# A nanobody against a DUF86 domain-containing protein

The surface this nanobody covers on its target, a DUF86 domain-containing protein, is mostly helical, with a stretch of loop at one edge. It combines nonpolar side chains with several acidic ones.

Target sequence: MRKDPEVFLAHILESIDLIEGYSAGKTREEFVESRQLQDAIIRRIEIIGEAVKNLPEDFKRNHPEIAWQKVAGMRDVLIHQYFGVDLALTWDVIQSDIPDLKRYISRIREGRK

Starting nanobody: QVQLQESGGGLVQAGGSLRLSCAASGRTISNYNMGWFRQAPGKEREFVAAINSVDGSTYDADSVKGRFAISRDNAKNTVYLQMNSLKPEDTAVYYCAARVSLFFLGVVGPFSYWGQGTQVTVSS

Structure prediction before any mutation:
Amino acid sequence: MRKDPEVFLAHILESIDLIEGYSAGKTREEFVESRQLQDAIIRRIEIIGEAVKNLPEDFKRNHPEIAWQKVAGMRDVLIHQYFGVDLALTWDVIQSDIPDLKRYISRIREGRK
Amino acid sequence: QVQLQESGGGLVQAGGSLRLSCAASGRTISNYNMGWFRQAPGKEREFVAAINSVDGSTYDADSVKGRFAISRDNAKNTVYLQMNSLKPEDTAVYYCAARVSLFFLGVVGPFSYWGQGTQVTVSS
């Protein structure tokens, strides 16, 4: 069965929208104090990573401005086996890299129409 | 969070050289784009140089291109700005800045963490 990049790009954007919705109006302190918010965001990050792993390699090579392997491995950067979730780094990623990823993925999808 | 402390500023004659350091603490800078900005009296803060965390590529403002070089030493958790051929118009407070960057080549800002600044004065 062929992998359609559009399906996985849509899954990435859906998960980003959920992360933005979960974190909307929250402070860093509220994020740090809410295990439920942390778990919901981490689950969405995992789904983004899986969707990236399913993108065809030639598709990813055509978009070198994104370090796709780093996006796919984002969970492993944010979660340490001994200390759990790196909450400060996760919050920074939500505020900076996630909006940037949304912009790049949206632009890629528009270019495919 | 990331705490940034600049050092190495001072008074220098035009044509001279100076090396600024920015020591980071609280977390390693390996996942952060790092940058230098400056602000002269009565002017807006302006971009000077940046280094991308993903591929190590550097970016320089046109006003300093060929004269200033940003570099980083992850083992010392420190970023440097080598400033050569200094001119009176380089006189400013220089600020170190950081933003997380895990995924993108070519992206440098906007920056989230800032140092307190170090004064550089270039006399004619």

Residues are numbered sequentially along each chain, without an antibody numbering scheme. The target's V71, M74, V77, L89, V93 and L101 supply nonpolar surface, D86, D92, D97 and D100 supply negative charge, and P64 to A67 form the loop. The binder meets them mainly through CDR3, with further contacts from CDR1, CDR2 and its N-terminus.

All structures and binding changes here are computed predictions, not experimental observations. Each design is compared with the parent sequence, the best one up to that point, and replacements always refer to the binder.

## 1. L102->F, L105->I and Y113->V

All three positions are in CDR3. L102 rests on target V93, L105 pairs its backbone with target E65, and Y113 hydrogen-bonds to target R28 and D92.

This variant will presumably bind far more weakly than the parent sequence, which is kept. No reliable complex is predicted. Valine cannot make tyrosine's side-chain hydrogen bonds, but any of the replacements could be responsible.

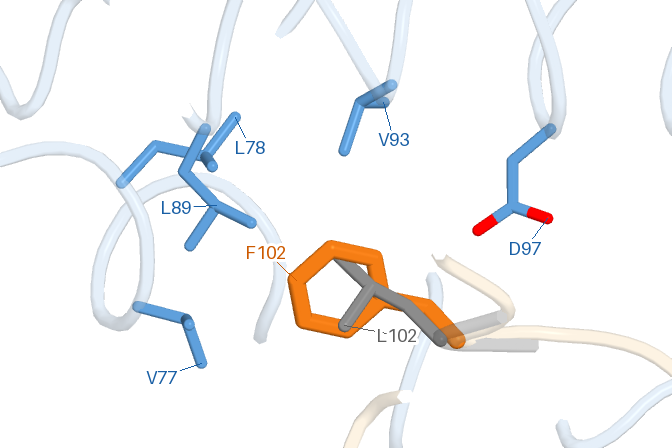
L102->F near target V77, L89, V93 and D97, with the old side chain gray, the new one orange and target residues blue. In every panel, a dashed line is a polar contact in that particular model; the text follows the consensus of the predictions, so the two can differ.

## 2. V100->A and V108->T

In CDR3, V100 lies against target D92 and V93, while V108 makes no lasting contact.

On this prediction, the pair would strengthen binding, and both replacements carry forward. A100 still touches D92 and gains a backbone hydrogen bond to target S96, and T108 grazes target D100. CDR1 picks up target A88 and L89, although binder R99 loses its salt bridge to D97. A smaller residue at 100 may let the loop settle closer to the helix, but its effect is not isolated.

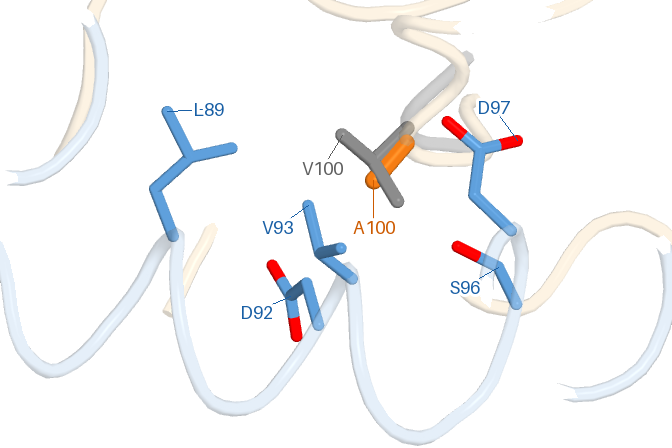
V100->A beside target D92, V93 and S96.

## 3. N31->F, S101->D and F103->K

N31 in CDR1 touches target L89. In CDR3, S101 skims target D97, and F103 sits among target V71, M74, V93 and L101.

Against the target, this form is predicted to perform far worse than the parent sequence and is discarded. It has no dependable pose. Charge is a plausible cause: lysine enters a largely nonpolar pocket, and aspartate arrives next to the acidic D97.

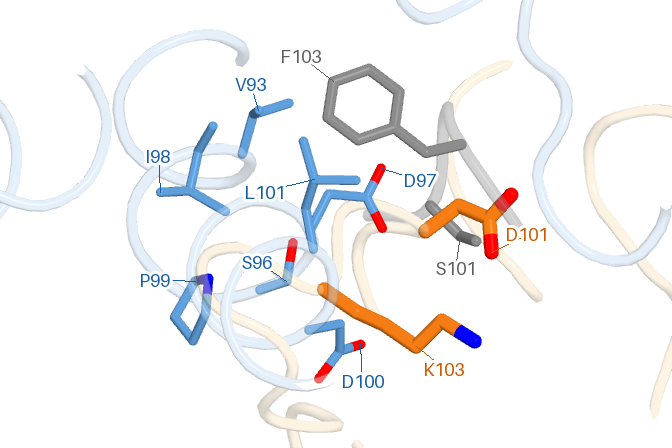
F103->K and S101->D, overlaid on the parent's pose, near target V93, D97, D100 and L101.

## 4. A100->L and L102->I

A100 sits against target D92, and L102 against target V77 and V93. Their backbones hydrogen-bond to target S96 and D97, respectively.

Predicted binding drops sharply, so the parent sequence stays. The complex cannot be modelled with confidence. Leucine may be too large at 100, or isoleucine, which branches close to the backbone, may disturb the loop at 102.

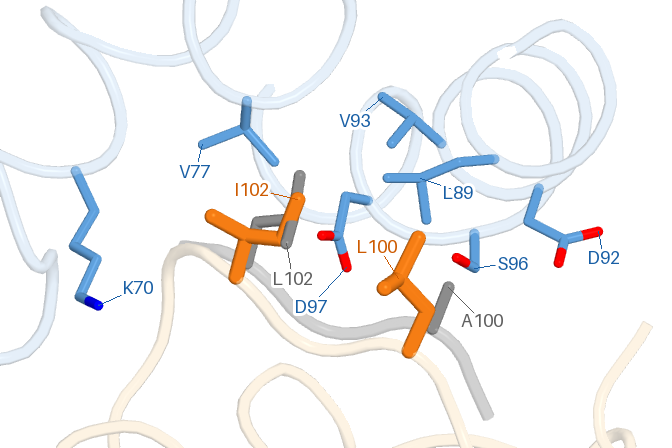
A100->L and L102->I near target V77, D92, V93 and S96.

## 5. V54->I and F103->M

V54 in CDR2 only brushes target A67 and K70. F103 occupies the pocket lined by target V71, M74 and L101, with backbone hydrogen bonds to A67 and D97.

The variant is expected to bind more strongly and becomes the parent sequence. I54 now packs against A67 and K70. M103 keeps the pocket and the backbone bonds, while binder L102 gains target M74 and L89. Isoleucine's extra reach and methionine's flexibility could each improve the fit.

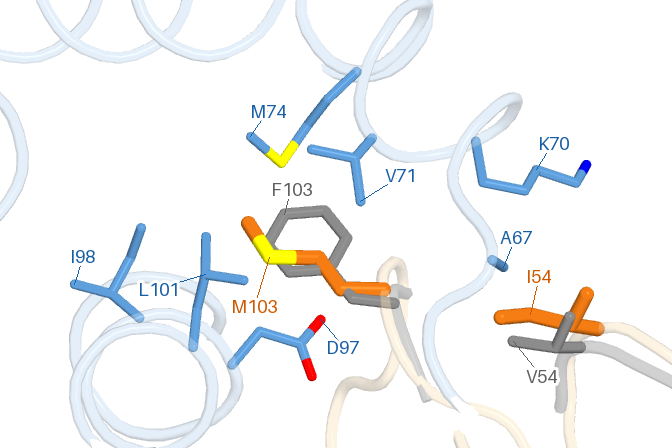
F103->M and V54->I with target A67, K70, V71, M74 and L101.

## 6. N52->S and L105->K

N52 in CDR2 has no stable partner on the target. L105 makes a backbone hydrogen bond with target E65.

The prediction is for weaker binding, and neither replacement is retained. S52 also stays clear of the target. K105 preserves the bond to E65, adds one to the backbone of target P64 and touches A67. These contacts do not explain the decline.

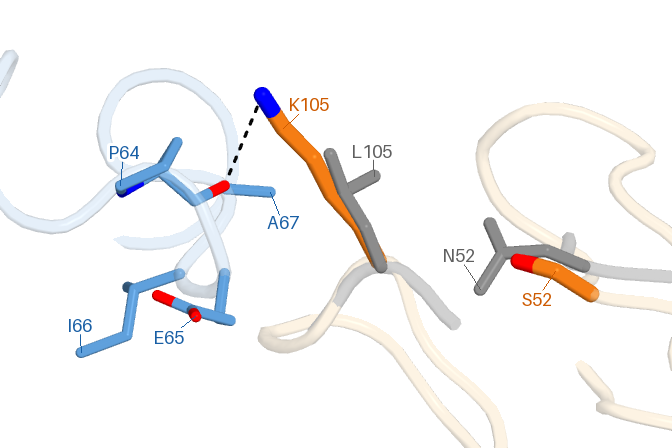
L105->K and N52->S, with target loop residues P64 to A67.

## 7. N31->F, D55->S and F104->T

N31 touches target L89, and D55 in CDR2 has no steady contact. F104 in CDR3 spreads across target I66, D100, L101 and Y104.

In the model, this form outperforms the parent sequence and takes its place. F31 reaches target V77 as well as L89, a nonpolar patch suited to an aromatic ring. S55 makes no contact, and T104 retains only D100 and Y104. Added packing at 31 or one less negative charge facing an acidic site may help, though the effects cannot be separated. The return of N31->F suggests it was not the main problem in design 3.

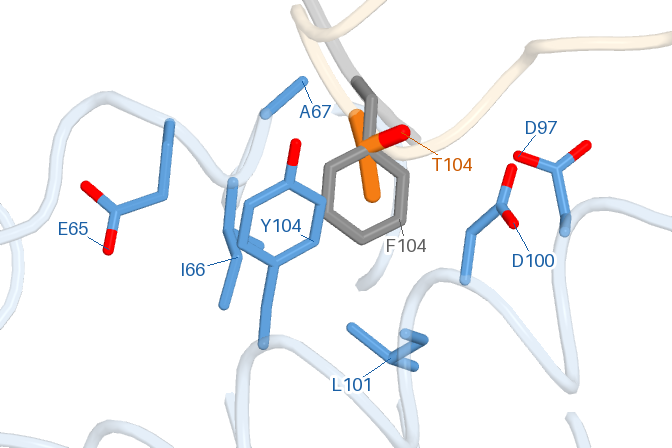
F104->T near target I66, D100, L101 and Y104.

## 8. L102->W and Y113->R

L102 nestles against target M74, L89 and V93. Y113 hydrogen-bonds to target R28 and D92.

Computed binding falls steeply, and the parent sequence is unchanged. W102 reaches target K70 and V77 and adds a hydrogen bond to D97, but leaves L89. R113 forms a salt bridge with D92 while bringing positive charge close to R28. That repulsion, or tryptophan's bulk, may outweigh the new contacts.

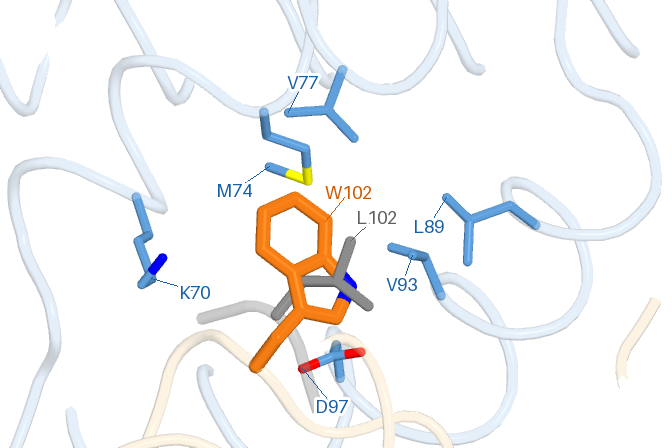
L102->W among target K70, M74, V77, L89 and V93.

## 9. S101->T and L105->W

S101 lightly touches target D97. L105 lies against target E65 and pairs with its backbone.

This variant will presumably bind much more weakly and is set aside. With no trustworthy pose, the cause is uncertain. Both side chains grow, and either might crowd CDR3 out of its binding shape.

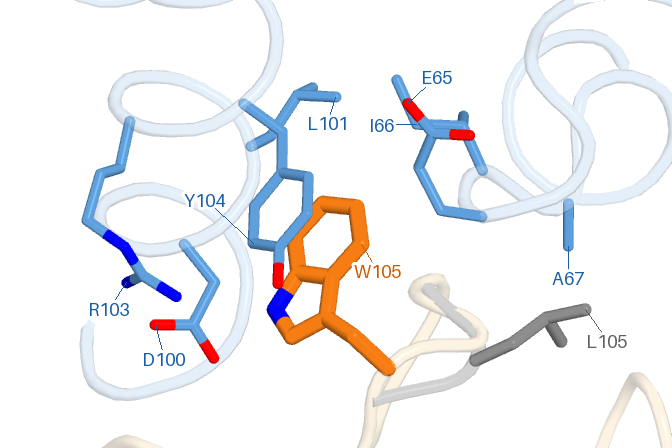
L105->W near target E65, I66, A67 and Y104.

## 10. G109->T and Y113->F

G109 in CDR3 has no persistent target contact. Y113 rests on target D92 and hydrogen-bonds to both it and R28.

On this prediction, binding would be far weaker, so the parent sequence remains. F113 still rests on D92 but, lacking the hydroxyl, loses both hydrogen bonds. That loss is a likely cause, although T109, which makes no contact, could also restrict a backbone shape that glycine allows.

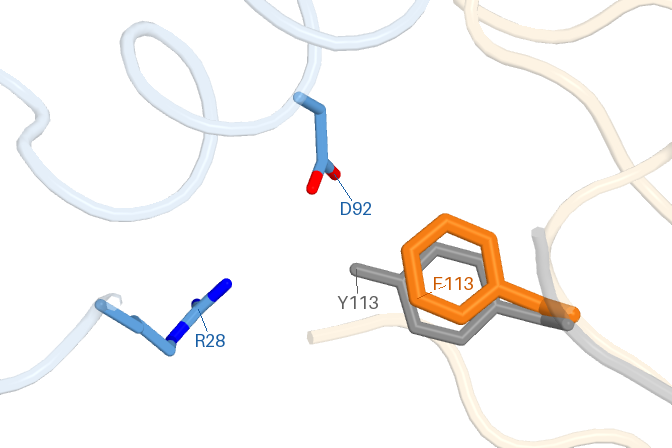
Y113->F beside target R28 and D92.

## 11. I54->L and G106->L

I54 packs against target K70, while G106 in CDR3 just grazes target Y104.

This form is predicted to fare far worse than the parent sequence and is dropped. L54 keeps K70, and L106 lies against target E65 and Y104. Nearby, binder T104 loses target D100, and L105 trades its packing on E65 for A67. A side chain at 106 may therefore displace its neighbors in the loop.

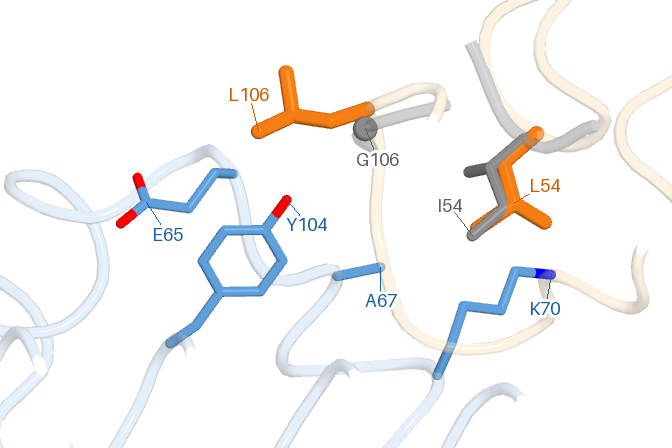
I54->L and G106->L with target E65, A67, K70 and Y104.

## 12. Y32->E and T104->P

Y32 in CDR1 hydrogen-bonds to target D92. T104 touches target D100 and Y104.

Predicted binding goes down a long way, and the parent sequence stands. No credible pose emerges. Glutamate would put a negative charge near D92, and proline would constrain the backbone between binder residues 103 and 105, which both hydrogen-bond to the target loop.

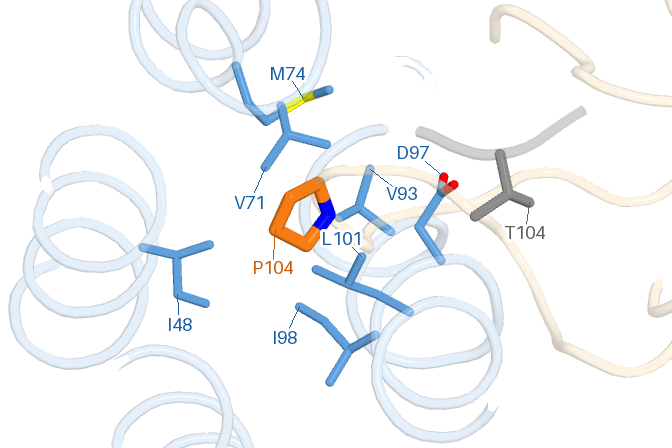
T104->P, superimposed on the parent's pose, with target V71, M74, D97 and L101.

## 13. R99->H and L105->N

R99 in CDR3 forms a salt bridge with target D100 and hydrogen-bonds to the backbone of S96. L105 runs alongside target E65.

The variant is expected to bind far more weakly and is not kept. Its placement is unresolved. Histidine is shorter than arginine and mostly neutral, so the salt bridge is probably lost, while asparagine gives up leucine's nonpolar surface.

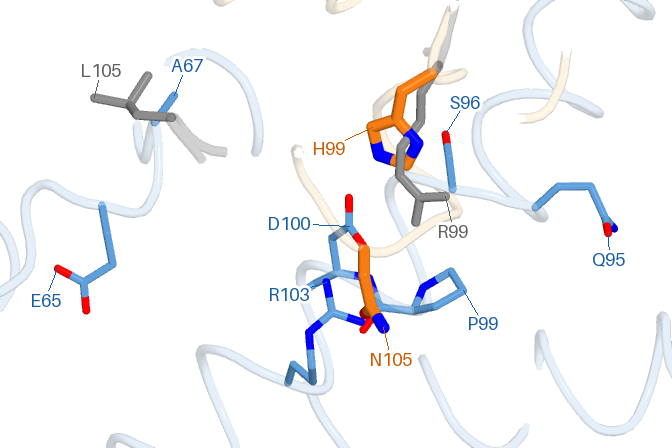
L105->N and R99->H, placed on the parent's pose, near target E65, S96 and D100.

## 14. S101->D and L105->I

S101 sits at the margin of target D97, and L105 pairs with the backbone of target E65.

The prediction is again for much weaker binding, leaving the parent sequence in place. As in design 3, which also carries S101->D, there is no reliable pose. Repulsion from D97 would fit both results, but L105->I also appears in the unresolved design 1.

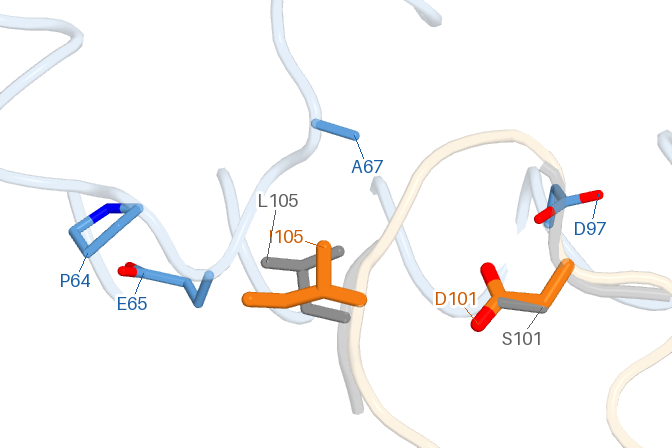
L105->I and S101->D with target P64, E65, A67 and D97.

## 15. M103->W and T104->F

M103 fits against target V71, M74 and D97. T104 contacts target D100 and Y104.

This form performs far worse in the model and is not carried forward. W103 spreads onto target I66, K70, D100 and L101 but loses M74. F104 touches only Y104, much less than it covered in earlier parents. Since those parents accommodate F104, the likelier explanation is that tryptophan overfills the pocket and displaces its neighbor.

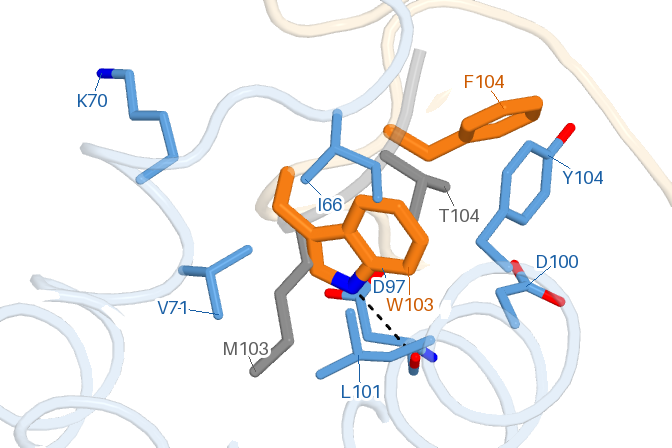
M103->W and T104->F among target I66, K70, V71, L101 and Y104.

## 16. R27->N, L105->I and G106->K

R27 in CDR1 makes a salt bridge with target D86. L105 lies along target E65, and G106 barely reaches target Y104.

Computed binding goes down, so the parent sequence is retained. N27 offers D86 only a neutral hydrogen bond, which may account for part of the loss. I105 keeps the backbone pairing and adds target P64, so isoleucine here does not by itself prevent a pose. K106 rests on Y104, and binder T104 loses target D100, as in design 11.

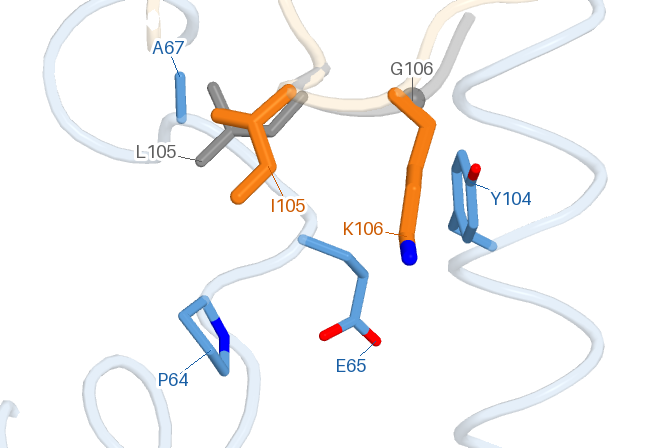
L105->I and G106->K near target P64, E65, A67 and Y104.

## 17. R99->F, T104->N and T108->H

All three residues meet target D100: R99 through a salt bridge, T104 by packing and T108 only faintly.

This variant will presumably bind far more weakly than the parent sequence and is discarded. No convincing complex is predicted. As in design 13, losing arginine's charge is a reasonable suspect, though the other replacements may contribute.

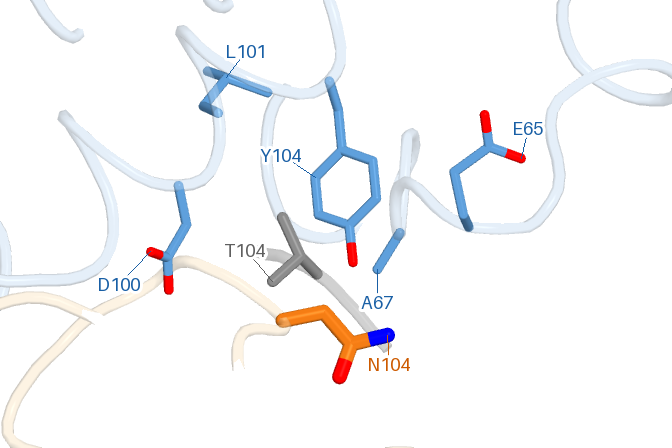
T104->N, overlaid on the parent's pose, near target A67, D100, L101 and Y104.

## What this target wants from a binder

The best sequence overall is design 7, which carries N31->F, V54->I, D55->S, V100->A, F103->M, F104->T and V108->T. It has a confidently modelled interface and is predicted to bind far more strongly than the starting nanobody.

Final nanobody: QVQLQESGGGLVQAGGSLRLSCAASGRTISFYNMGWFRQAPGKEREFVAAINSISGSTYDADSVKGRFAISRDNAKNTVYLQMNSLKPEDTAVYYCAARASLMTLGVTGPFSYWGQGTQVTVSS

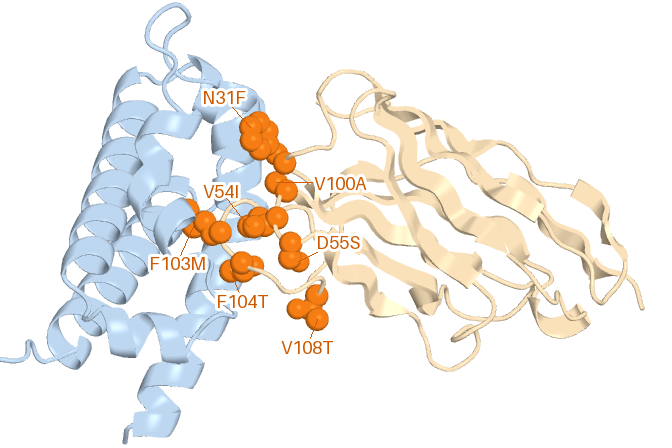
The final complex, with the target pale blue, the binder pale orange and side chains that differ from the start as orange spheres.

Because the replacements come in groups, the preference at any single position is an inference. The predictions favor a CDR3 that hydrogen-bonds through its backbone to target E65, A67, S96 and D97, with side chains of modest size: alanine at 100, serine at 101, leucine at 102 and 105, methionine at 103 and glycine at 106. Binder L102 and M103 cover the nonpolar center around target V71, M74 and V93, and threonine suffices at 104. From the other loops, F31 covers target V77 and L89, and I54 meets target K70.

Around this center, the predictions favor partners for the target's acids: binder R27 for D86, R99 for D100, and Y32 and Y113 for D92, with the Y113 hydroxyl also serving target R28. They disfavor negative charge at 32 or 101, lysine at 103, tryptophan at 102, 103 or 105, proline at 104, and replacing the glycines at 106 and 109. Extra contacts are a poor guide here when they come at the cost of the loop's fit or these polar pairings.